# Mutating a minibinder against an acyl-CoA thioesterase

The target was an acyl-CoA thioesterase from Actinomycetota.

Target sequence: MLTQLPRTPRDTRGASRMAFAHTIRARYGEVDMQGVVFNAHWLTYFDDCATRFFDWLGFAPKETFVSGGGFDFMLVKALVEWKGSAGFDDEIRIDVAPARIGNSSFDLQYSSSVDGRPACDARVTYVLIEPGTSRSREIPAELRSKLEGSRPRAT

Starting binder sequence: GPRRLVAEITFSYDRGGDVHPSVPLTVVNDDDDDDDDLTDEEIEELRQLEEAMREAAERWWRMRLRRRR

The predicted pose of the binder on its target:
């Protein structure tokens, strides 16, 4: 019998974590004439989720991704798969977790759902760079530790 | 069977450091690994979607990396 902790601690500093999820409500401007979220708009949802994920790890956007903030990254590739759809005013849950952590790069898996049904998934590859350049750099130890601590046990 | 849309986005960088997203779209069926033939109308819809996806990917890059100010 496992002793259970709250699944989503409110502590903003913890490294060892339960899974992260972000909720977005689909708005009128984000849907087509049939009320379905534009396929291309999902990239915006994933971008927002990435920002929220790093903030949750302790890397506030205004402190981290500014000049002198310590690191930056580039997107290298993304595999996006539309398994279902989301409609106007749906509550979209997007789970975010590292899927691979390399020396200078890492993948985040985005898994979206509406009422428990899969909608749009993405696996995005990011490369750490020296701020202000396109040169890759090693993932800083603090970021690596936080990414490793948020990784799911089962893939 | 039901069709699913898949995008394999690549973010390419030229010699000047500009990013050029490539967004080839594929329609796949769950029951096999072959794509069915698409109608002319479906092909045009995919081309328009590819352009929209490329523009969205380019906006993400600019918002995220800001190296081109």
């Amino acid at each position: 019998m496992l002793t259970q902790l709250p699944r989503t601690p409110r502590d903003t500093r913890g490294a060892s974590r339960m899974a992260f999820a972000h909720t977005i409500r689909a708005r009128y401007g984000e849907v087509d004439m049939q009320g379905v979220v534009f396929n291309a708009h999902w990239l915006t949802y994933f971008d927002d989720c990435a920002t929220r994920f790093f903030d949750w790890l302790g890397f506030a956007p205004k402190e981290t991704f500014v000049s002198g903030g310590g690191f930056d990254f580039m997107l290298v590739k993304a595999l996006v798969e539309w398994k279902g759809s989301a409609g106007f005013d749906d509550e979209i849950r997007i789970d975010v977790a590292p899927a691979r952590i390399g020396n200078s790069s890492f993948d985040l898996q985005y898994s979206s759902s509406v009422d428990g049904r899969p909608a749009c998934d993405a696996r995005v590859t990011y490369v750490l760079i020296e701020p202000g350049t396109s040169r890759s750099r090693e993932i800083p130890a603090e970021l690596r530790s936080k990414l490793e601590g948020s990784r799911p046990r089962a893939t | 069977g039901p069709r699913r849309l898949v995008a394999e986005i690549t973010f390419s960088y030229d010699r000047g450091g500009d990013v050029h997203p490539s967004v080839p779209l594929t329609v796949v069926n769950d029951d096999d690994d072959d794509d069915d033939d698409l109608t002319d109308e479906e092909i045009e819809e995919l081309r328009q979607l590819e352009e929209a996806m490329r523009e969205a990917a380019e906006r993400w890059w600019r918002m995220r990396l800001r190296r081109r100010r």

Every structure and outcome described here was computed, and no affinity was measured.

## The binder's strand and the loop before it

Step 1 introduced p.Ala7Leu and p.Glu8Val into the starting binder, which served as the reference. For this pair, predicted binding was much lower. Both positions lay in the binder strand that paired with a target strand. Leu7 kept alanine's backbone hydrogen bond to target Val80 and its contact with Trp82. Val8 settled against target Lys77 and Leu79, whereas glutamate had only grazed Ala78 and Leu79. These contacts did not explain the decline.

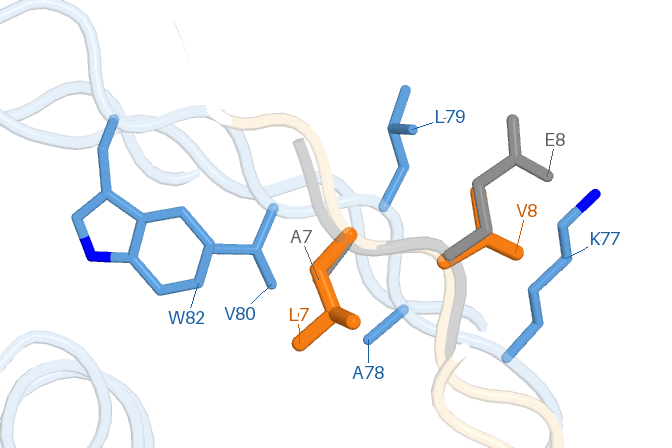
Binder p.Ala7Leu and p.Glu8Val beside target Lys77, Leu79, Val80 and Trp82, with old side chains in gray, new ones in orange and target residues in blue. Throughout, dashed lines are the polar contacts of just the one model drawn; the discussion ignores those that don't recur across predictions.

Step 2 combined p.Phe11Tyr in the strand with p.Leu65Ile in the helix. The binding outlook was likely neutral, and the reference stayed. Tyr11 preserved the backbone bond to target Val76 and the packing on Leu75 and Val76, though not on Lys77. Ile65 brushed target Asp72 to Met74 and Ile129, where leucine had no lasting contact. Keeping a similar aromatic ring at position 11 probably limited the disturbance.

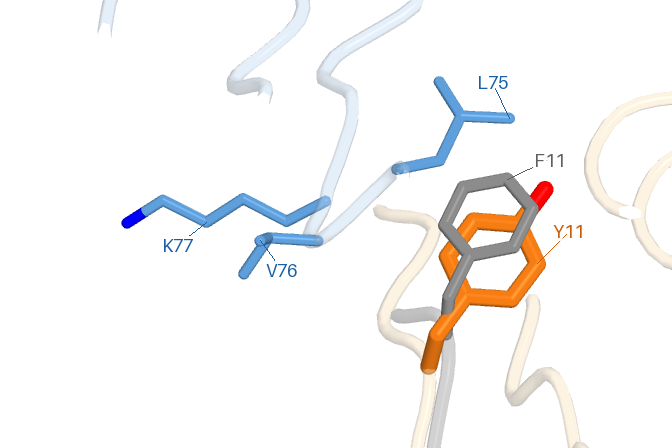
Binder p.Phe11Tyr beside target Leu75, Val76 and Lys77.

Step 3 assessed the variant with p.Arg4Phe and p.Leu5Pro, whose predicted binding was weaker than that of the reference. In the loop before the strand, Phe4 traded a salt bridge with target Glu81 for packing along Glu81, Trp82 and Lys83. Pro5 retained leucine's backbone bond and packing with target Trp82. The binder shifted, so that its Arg64 bonded to the target's Phe73 backbone and its Trp60 left Val124. The missing charge pair or proline's rigidity could have been responsible.

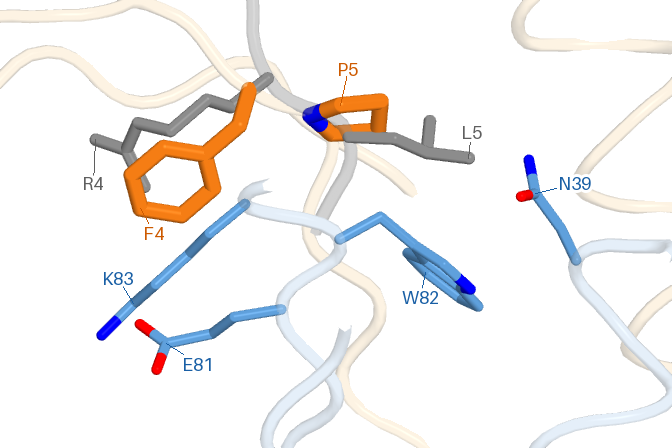
Binder p.Arg4Phe and p.Leu5Pro near target Glu81, Trp82 and Lys83.

## The helix face and the middle of the strand

In step 4, modeling suggested that with p.Met53Arg and p.Leu65Ile the binder lost much of its affinity. No reliable bound arrangement emerged. Met53, in the binder's helix, had rested on target Ala40, Leu43 and Trp82, a nonpolar patch that would poorly accommodate a charge. Since Ile65 had been tolerated in step 2, arginine was the likelier cause.

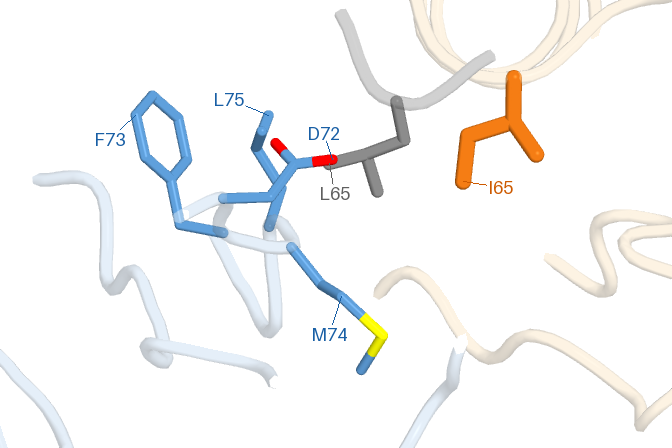
Binder p.Leu65Ile, laid onto the earlier design's pose, near target Asp72, Phe73, Met74 and Leu75.

For p.Glu8Leu with p.Ile9Trp, in step 5, predicted binding was far lower. The variant could not be placed with confidence. Binder Glu8 had made only glancing contacts, but Ile9 had packed on target Leu43 and Ala78 and formed a backbone bond with Ala78. A bulky indole might not have fitted there without prying the strands apart, although the two mutations were not separated.

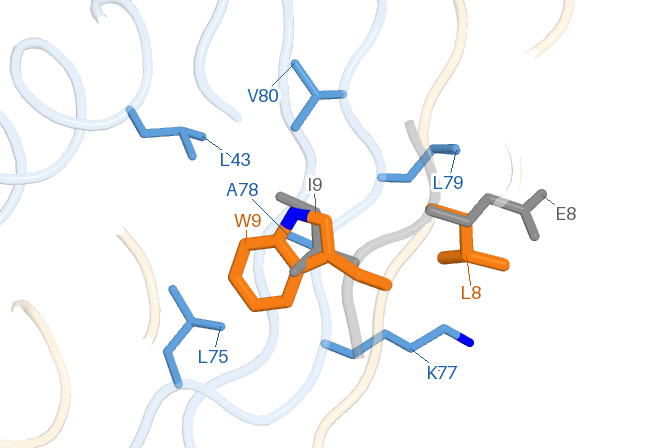
Binder p.Glu8Leu and p.Ile9Trp near target Leu43, Lys77, Ala78 and Leu79.

Step 6 made p.Met53Ile and p.Leu65Val, both in the helix. The binding outlook was likely positive, and this variant became the reference. Ile53 kept methionine's contacts with target Ala40 and Trp82, while both it and binder Ile9 lost touch with Leu43. Val65 just reached target Asp72. A less flexible hydrophobic residue may have suited the patch under position 53, but the contacts offered no clear explanation, and neither mutation could be credited alone.

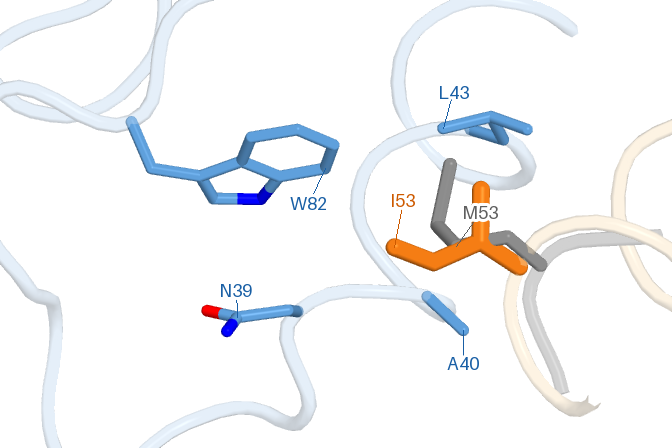
Binder p.Met53Ile near target Asn39, Ala40, Leu43 and Trp82.

Step 7 examined p.Ala7Pro with p.Val65Ala, and predicted binding was far weaker than that of the new reference. No dependable pose was found. Binder Val65 had scarcely met target Asp72, whereas Ala7 had joined the backbone of Val80 and touched Trp82. Proline lacks an amide hydrogen and distorts strands, so it plausibly disrupted that pairing.

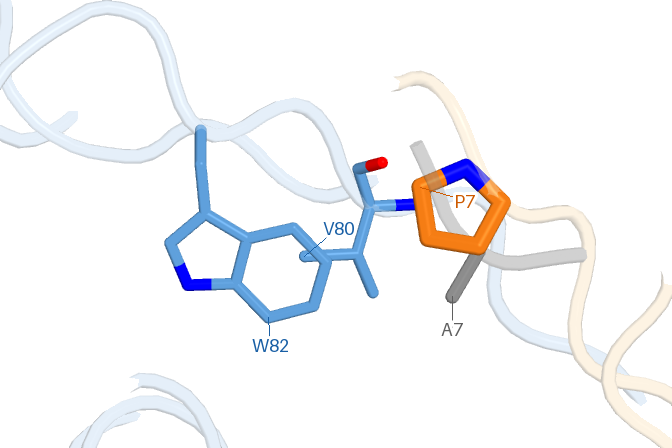
Binder p.Ala7Pro beside target Val80 and Trp82.

In step 8, modeling indicated that p.Ala7Asn and p.Phe11Val together cost the binder much of its affinity. The bound position was again uncertain. Asparagine put a polar group where alanine had met target Trp82, and valine removed the ring that had covered target Leu75 to Lys77. Either could have loosened the strand, since both positions also supplied backbone bonds.

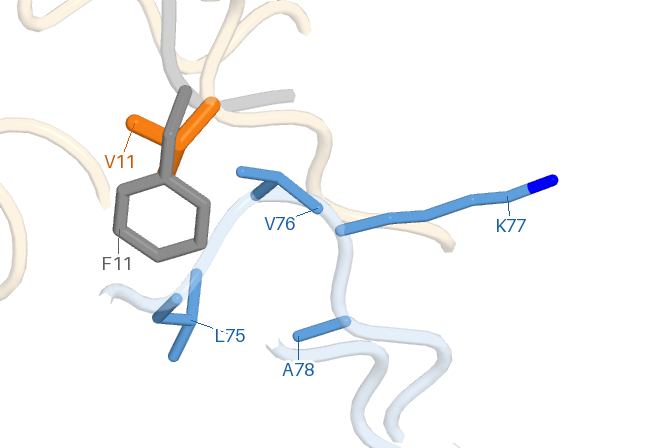
Binder p.Phe11Val near target Leu75, Val76, Lys77 and Ala78.

## The target's helical surface and strand edge

For p.Glu8Lys with p.Ala56Glu, in step 9, predicted binding was about steady, and the reference was kept. Lys8 leaned on target Leu79, which glutamate had only skimmed. In the binder's helix, Glu56 maintained alanine's contacts with target Ala40 and Leu43 and added a hydrogen bond to Thr44. Binder Ile9 stopped packing on Ala78. Gains and losses may have cancelled, and a new hydrogen bond often does little more than replace one with water.

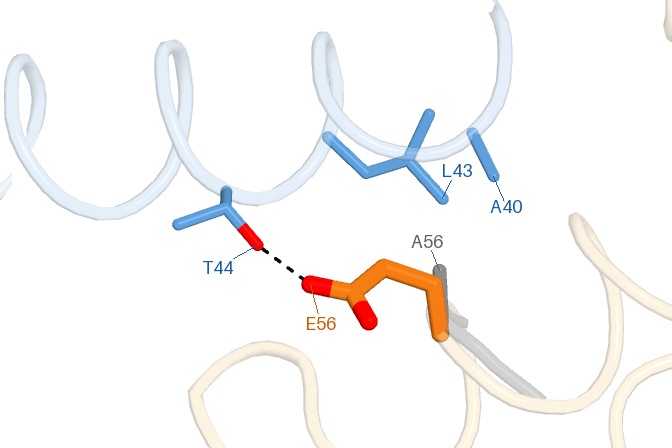
Binder p.Ala56Glu beside target Ala40, Leu43 and Thr44.

Step 10 paired p.Ala7Met with p.Phe11Trp, and the binding outlook was likely negative. Met7 reproduced alanine's contacts with target Val80 and Trp82. Trp11 kept phenylalanine's contacts and extended to target Ala78. However, binder Ile9 came away from Ala78, and Ala56 from target Ala40. The larger side chains may have displaced their neighbors instead of filling empty space.

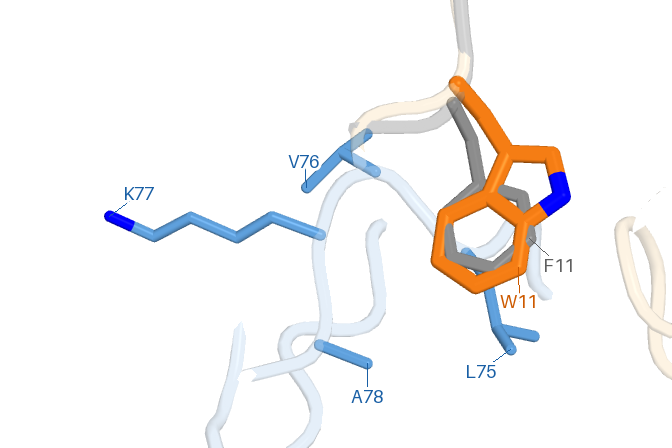
Binder p.Phe11Trp against target Leu75, Val76, Lys77 and Ala78.

Step 11 assessed p.Glu8Arg with p.Arg64Ser, for which computed binding was weaker than that of the reference. Arg8 lay against target Leu79, much as lysine had. In the binder's helix, Arg64 had formed a salt bridge with target Asp47, hydrogen-bonded to Thr51 and packed on Phe73. The short serine merely brushed Asp72 and Phe73. Because a positive charge at position 8 had been tolerated in step 9, losing Arg64 was the more probable cause.

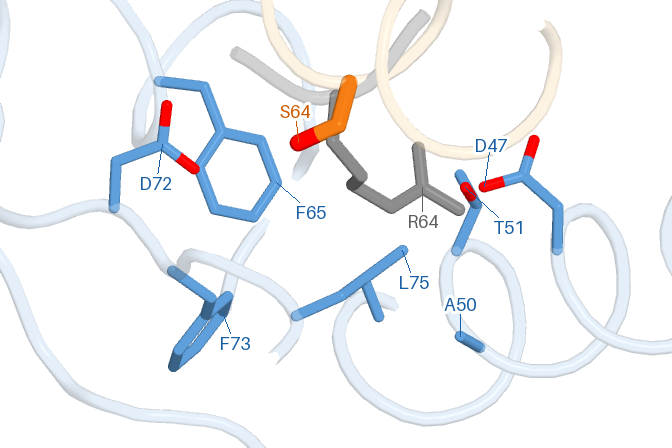
Binder p.Arg64Ser near target Asp47, Thr51, Asp72 and Phe73.

In step 12, modeling suggested that upon p.Ile9Val and p.Tyr13Met the binder lost affinity. Val9 preserved the backbone bond and packing with target Ala78. Further along the strand, Tyr13 had rested on target Met74 and hydrogen-bonded to the Leu75 backbone, but methionine did neither and only grazed Ser134. Binder Trp60 gained a hydrogen bond to target Asp47, while Ala56 left Leu43. The clearest loss was tyrosine's combination of packing and polar contact.

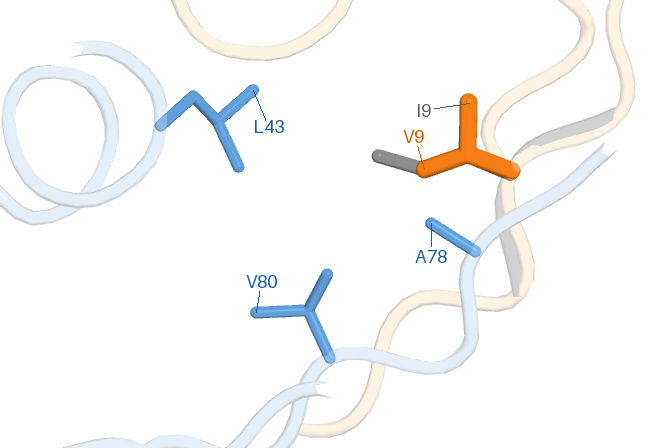
Binder p.Ile9Val near target Leu43, Ala78 and Val80.

For p.Leu5Arg with p.Ala56Lys, in step 13, predicted binding was much lower. Arg5 held the backbone bond to target Trp82 but gave up leucine's packing on it. Lys56 only skimmed the target around Ala40, Leu43 and Thr44, without the hydrogen bond glutamate had made, and binder Trp60 lost contact with target Ala78 and Val124. Long, positively charged side chains apparently suited one or both of these sites poorly.

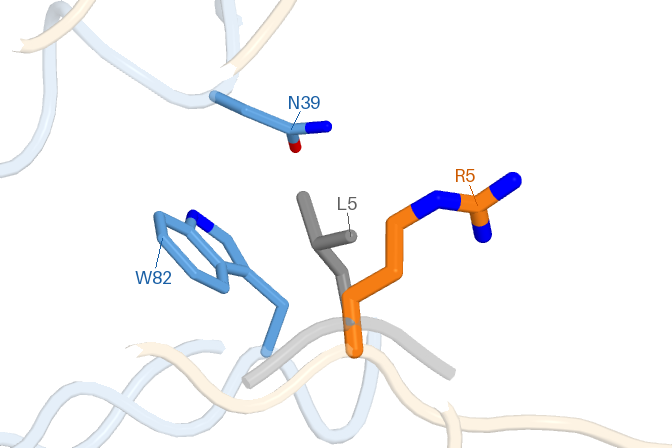
Binder p.Leu5Arg near target Asn39 and Trp82.

## Around target Leu43, Glu81 and Trp82

Step 14 brought in p.Val6Ala and p.Ala57Leu. The binding outlook was likely positive, and the variant replaced the reference. In the strand, Ala6 still touched target Glu81. In the helix, Leu57 packed on target Ala40 and Leu43, whereas alanine had hardly reached Leu43.

The binder also shifted. Its Ile53 moved off target Trp82 and onto Phe38 and Asn39, and its loop residue Leu25 took up contact with Trp82. Binder Leu5 and Ile9 lost their packing on Trp82 and Ala78, respectively. Better coverage of the nonpolar patch by Leu57 was a plausible explanation, though the smaller Ala6 may also have helped.

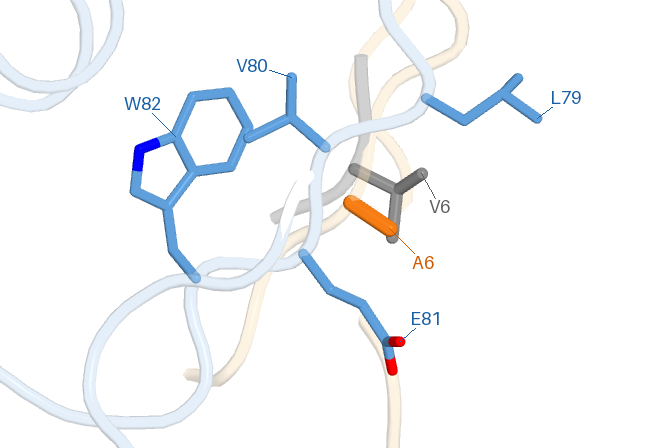
Binder p.Val6Ala beside target Leu79, Val80, Glu81 and Trp82.

Step 15 tested p.Ala7Leu with p.Tyr13Met, and predicted binding was far weaker than that of the updated reference. The model gave no trustworthy placement. Leucine added bulk where alanine had met target Val80 and Trp82, while methionine removed the ring and hydroxyl from beside target Met74 and Leu75. Each mutation had already appeared in a poorer variant, so both may have contributed.

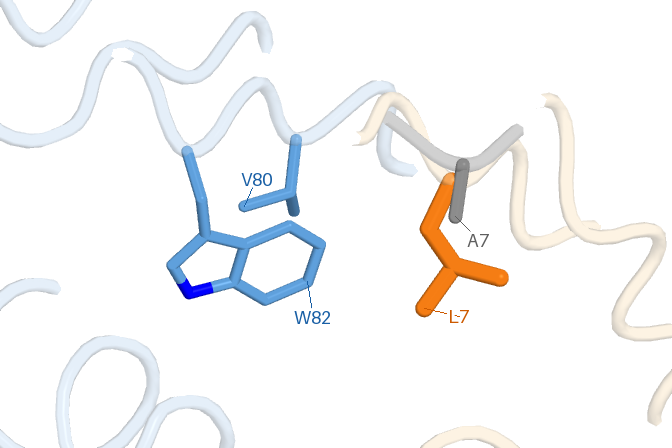
Binder p.Ala7Leu beside target Val80 and Trp82.

In step 16, modeling pointed to a large loss of affinity upon p.Ile9Tyr and p.Trp61Phe. The complex could not be modeled with confidence. Binder Ile9 had supplied a backbone bond to target Ala78, and Trp61, in the helix, had packed on target Met74. The result echoed step 5 and suggested that position 9 lacked room for an aromatic ring, although the smaller ring at position 61 could also have mattered.

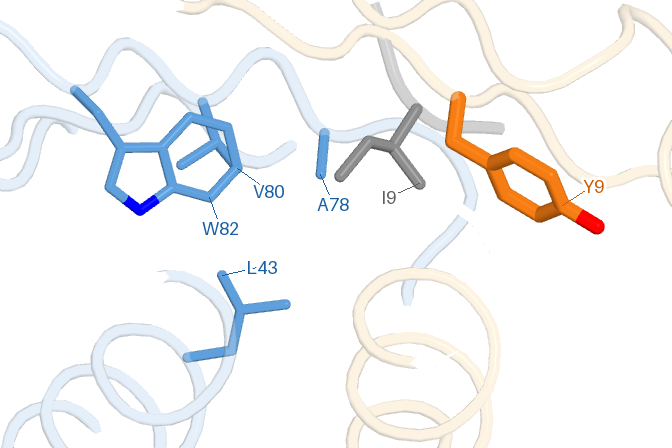
Binder p.Ile9Tyr near target Leu43, Ala78, Val80 and Trp82.

For p.Arg4Met with p.Arg64Phe, in step 17, predicted binding was lower. Met4 still packed on target Lys83 but could not form arginine's salt bridge with Glu81. Phe64 made no lasting contact, forfeiting the salt bridge with target Asp47 and the hydrogen bond to the Phe73 backbone. Binder Arg68 also left target Phe65. As in steps 3 and 11, hydrogen-bonding, positively charged side chains seemed hard to replace opposite these acidic residues.

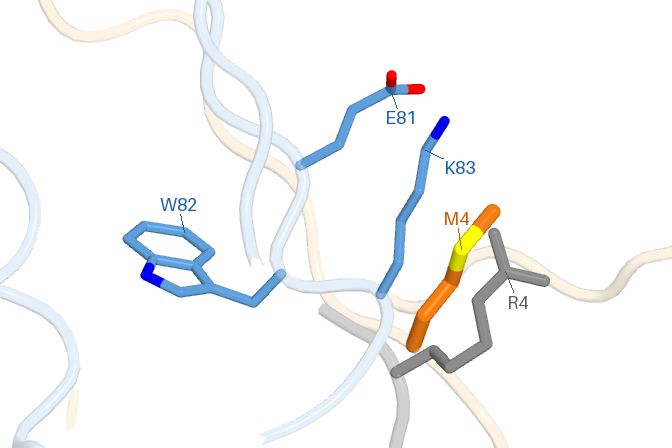
Binder p.Arg4Met near target Glu81, Trp82 and Lys83.

## The resulting interface

The best design was that of step 14, which carried p.Val6Ala, p.Met53Ile, p.Ala57Leu and p.Leu65Val. It was predicted to bind far better than the starting binder, with a confidently modeled interface.

Final binder sequence: GPRRLAAEITFSYDRGGDVHPSVPLTVVNDDDDDDDDLTDEEIEELRQLEEAIREALERWWRMRVRRRR

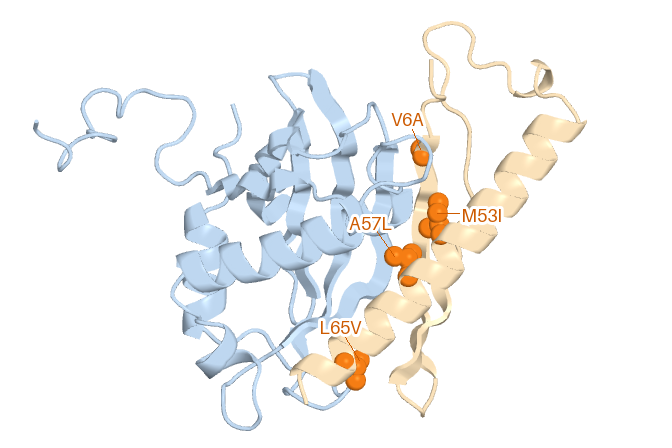
The whole final complex, with the target in pale blue, the binder in pale orange and the side chains that differ from the start as orange spheres.

Because mutations came in pairs, preferences at single positions remained inferences. The predictions favored a binder strand whose positions 5, 7, 9 and 11 formed backbone bonds with target Trp82, Val80, Ala78 and Val76. They favored a small alanine at 7, isoleucine at 9, phenylalanine or tyrosine at 11, and tyrosine at 13 to engage target Met74 and Leu75. Position 8 appeared to accept either glutamate or lysine.

On the binder's helix, they favored aliphatic side chains at 53 and 57 over target Phe38 to Leu43, with Trp60 and Trp61 retained against target Leu75 and Met74. Arginines at 4 and 64 were preferred opposite target Glu81 and Asp47, and Arg68 formed a further salt bridge with target Asp72.

The predictions argued against enlarging binder Ala7, putting proline in the strand, placing an aromatic ring at 9, introducing positive charge at 5, 53 or 56, and removing Tyr13 or the arginines at 4 and 64.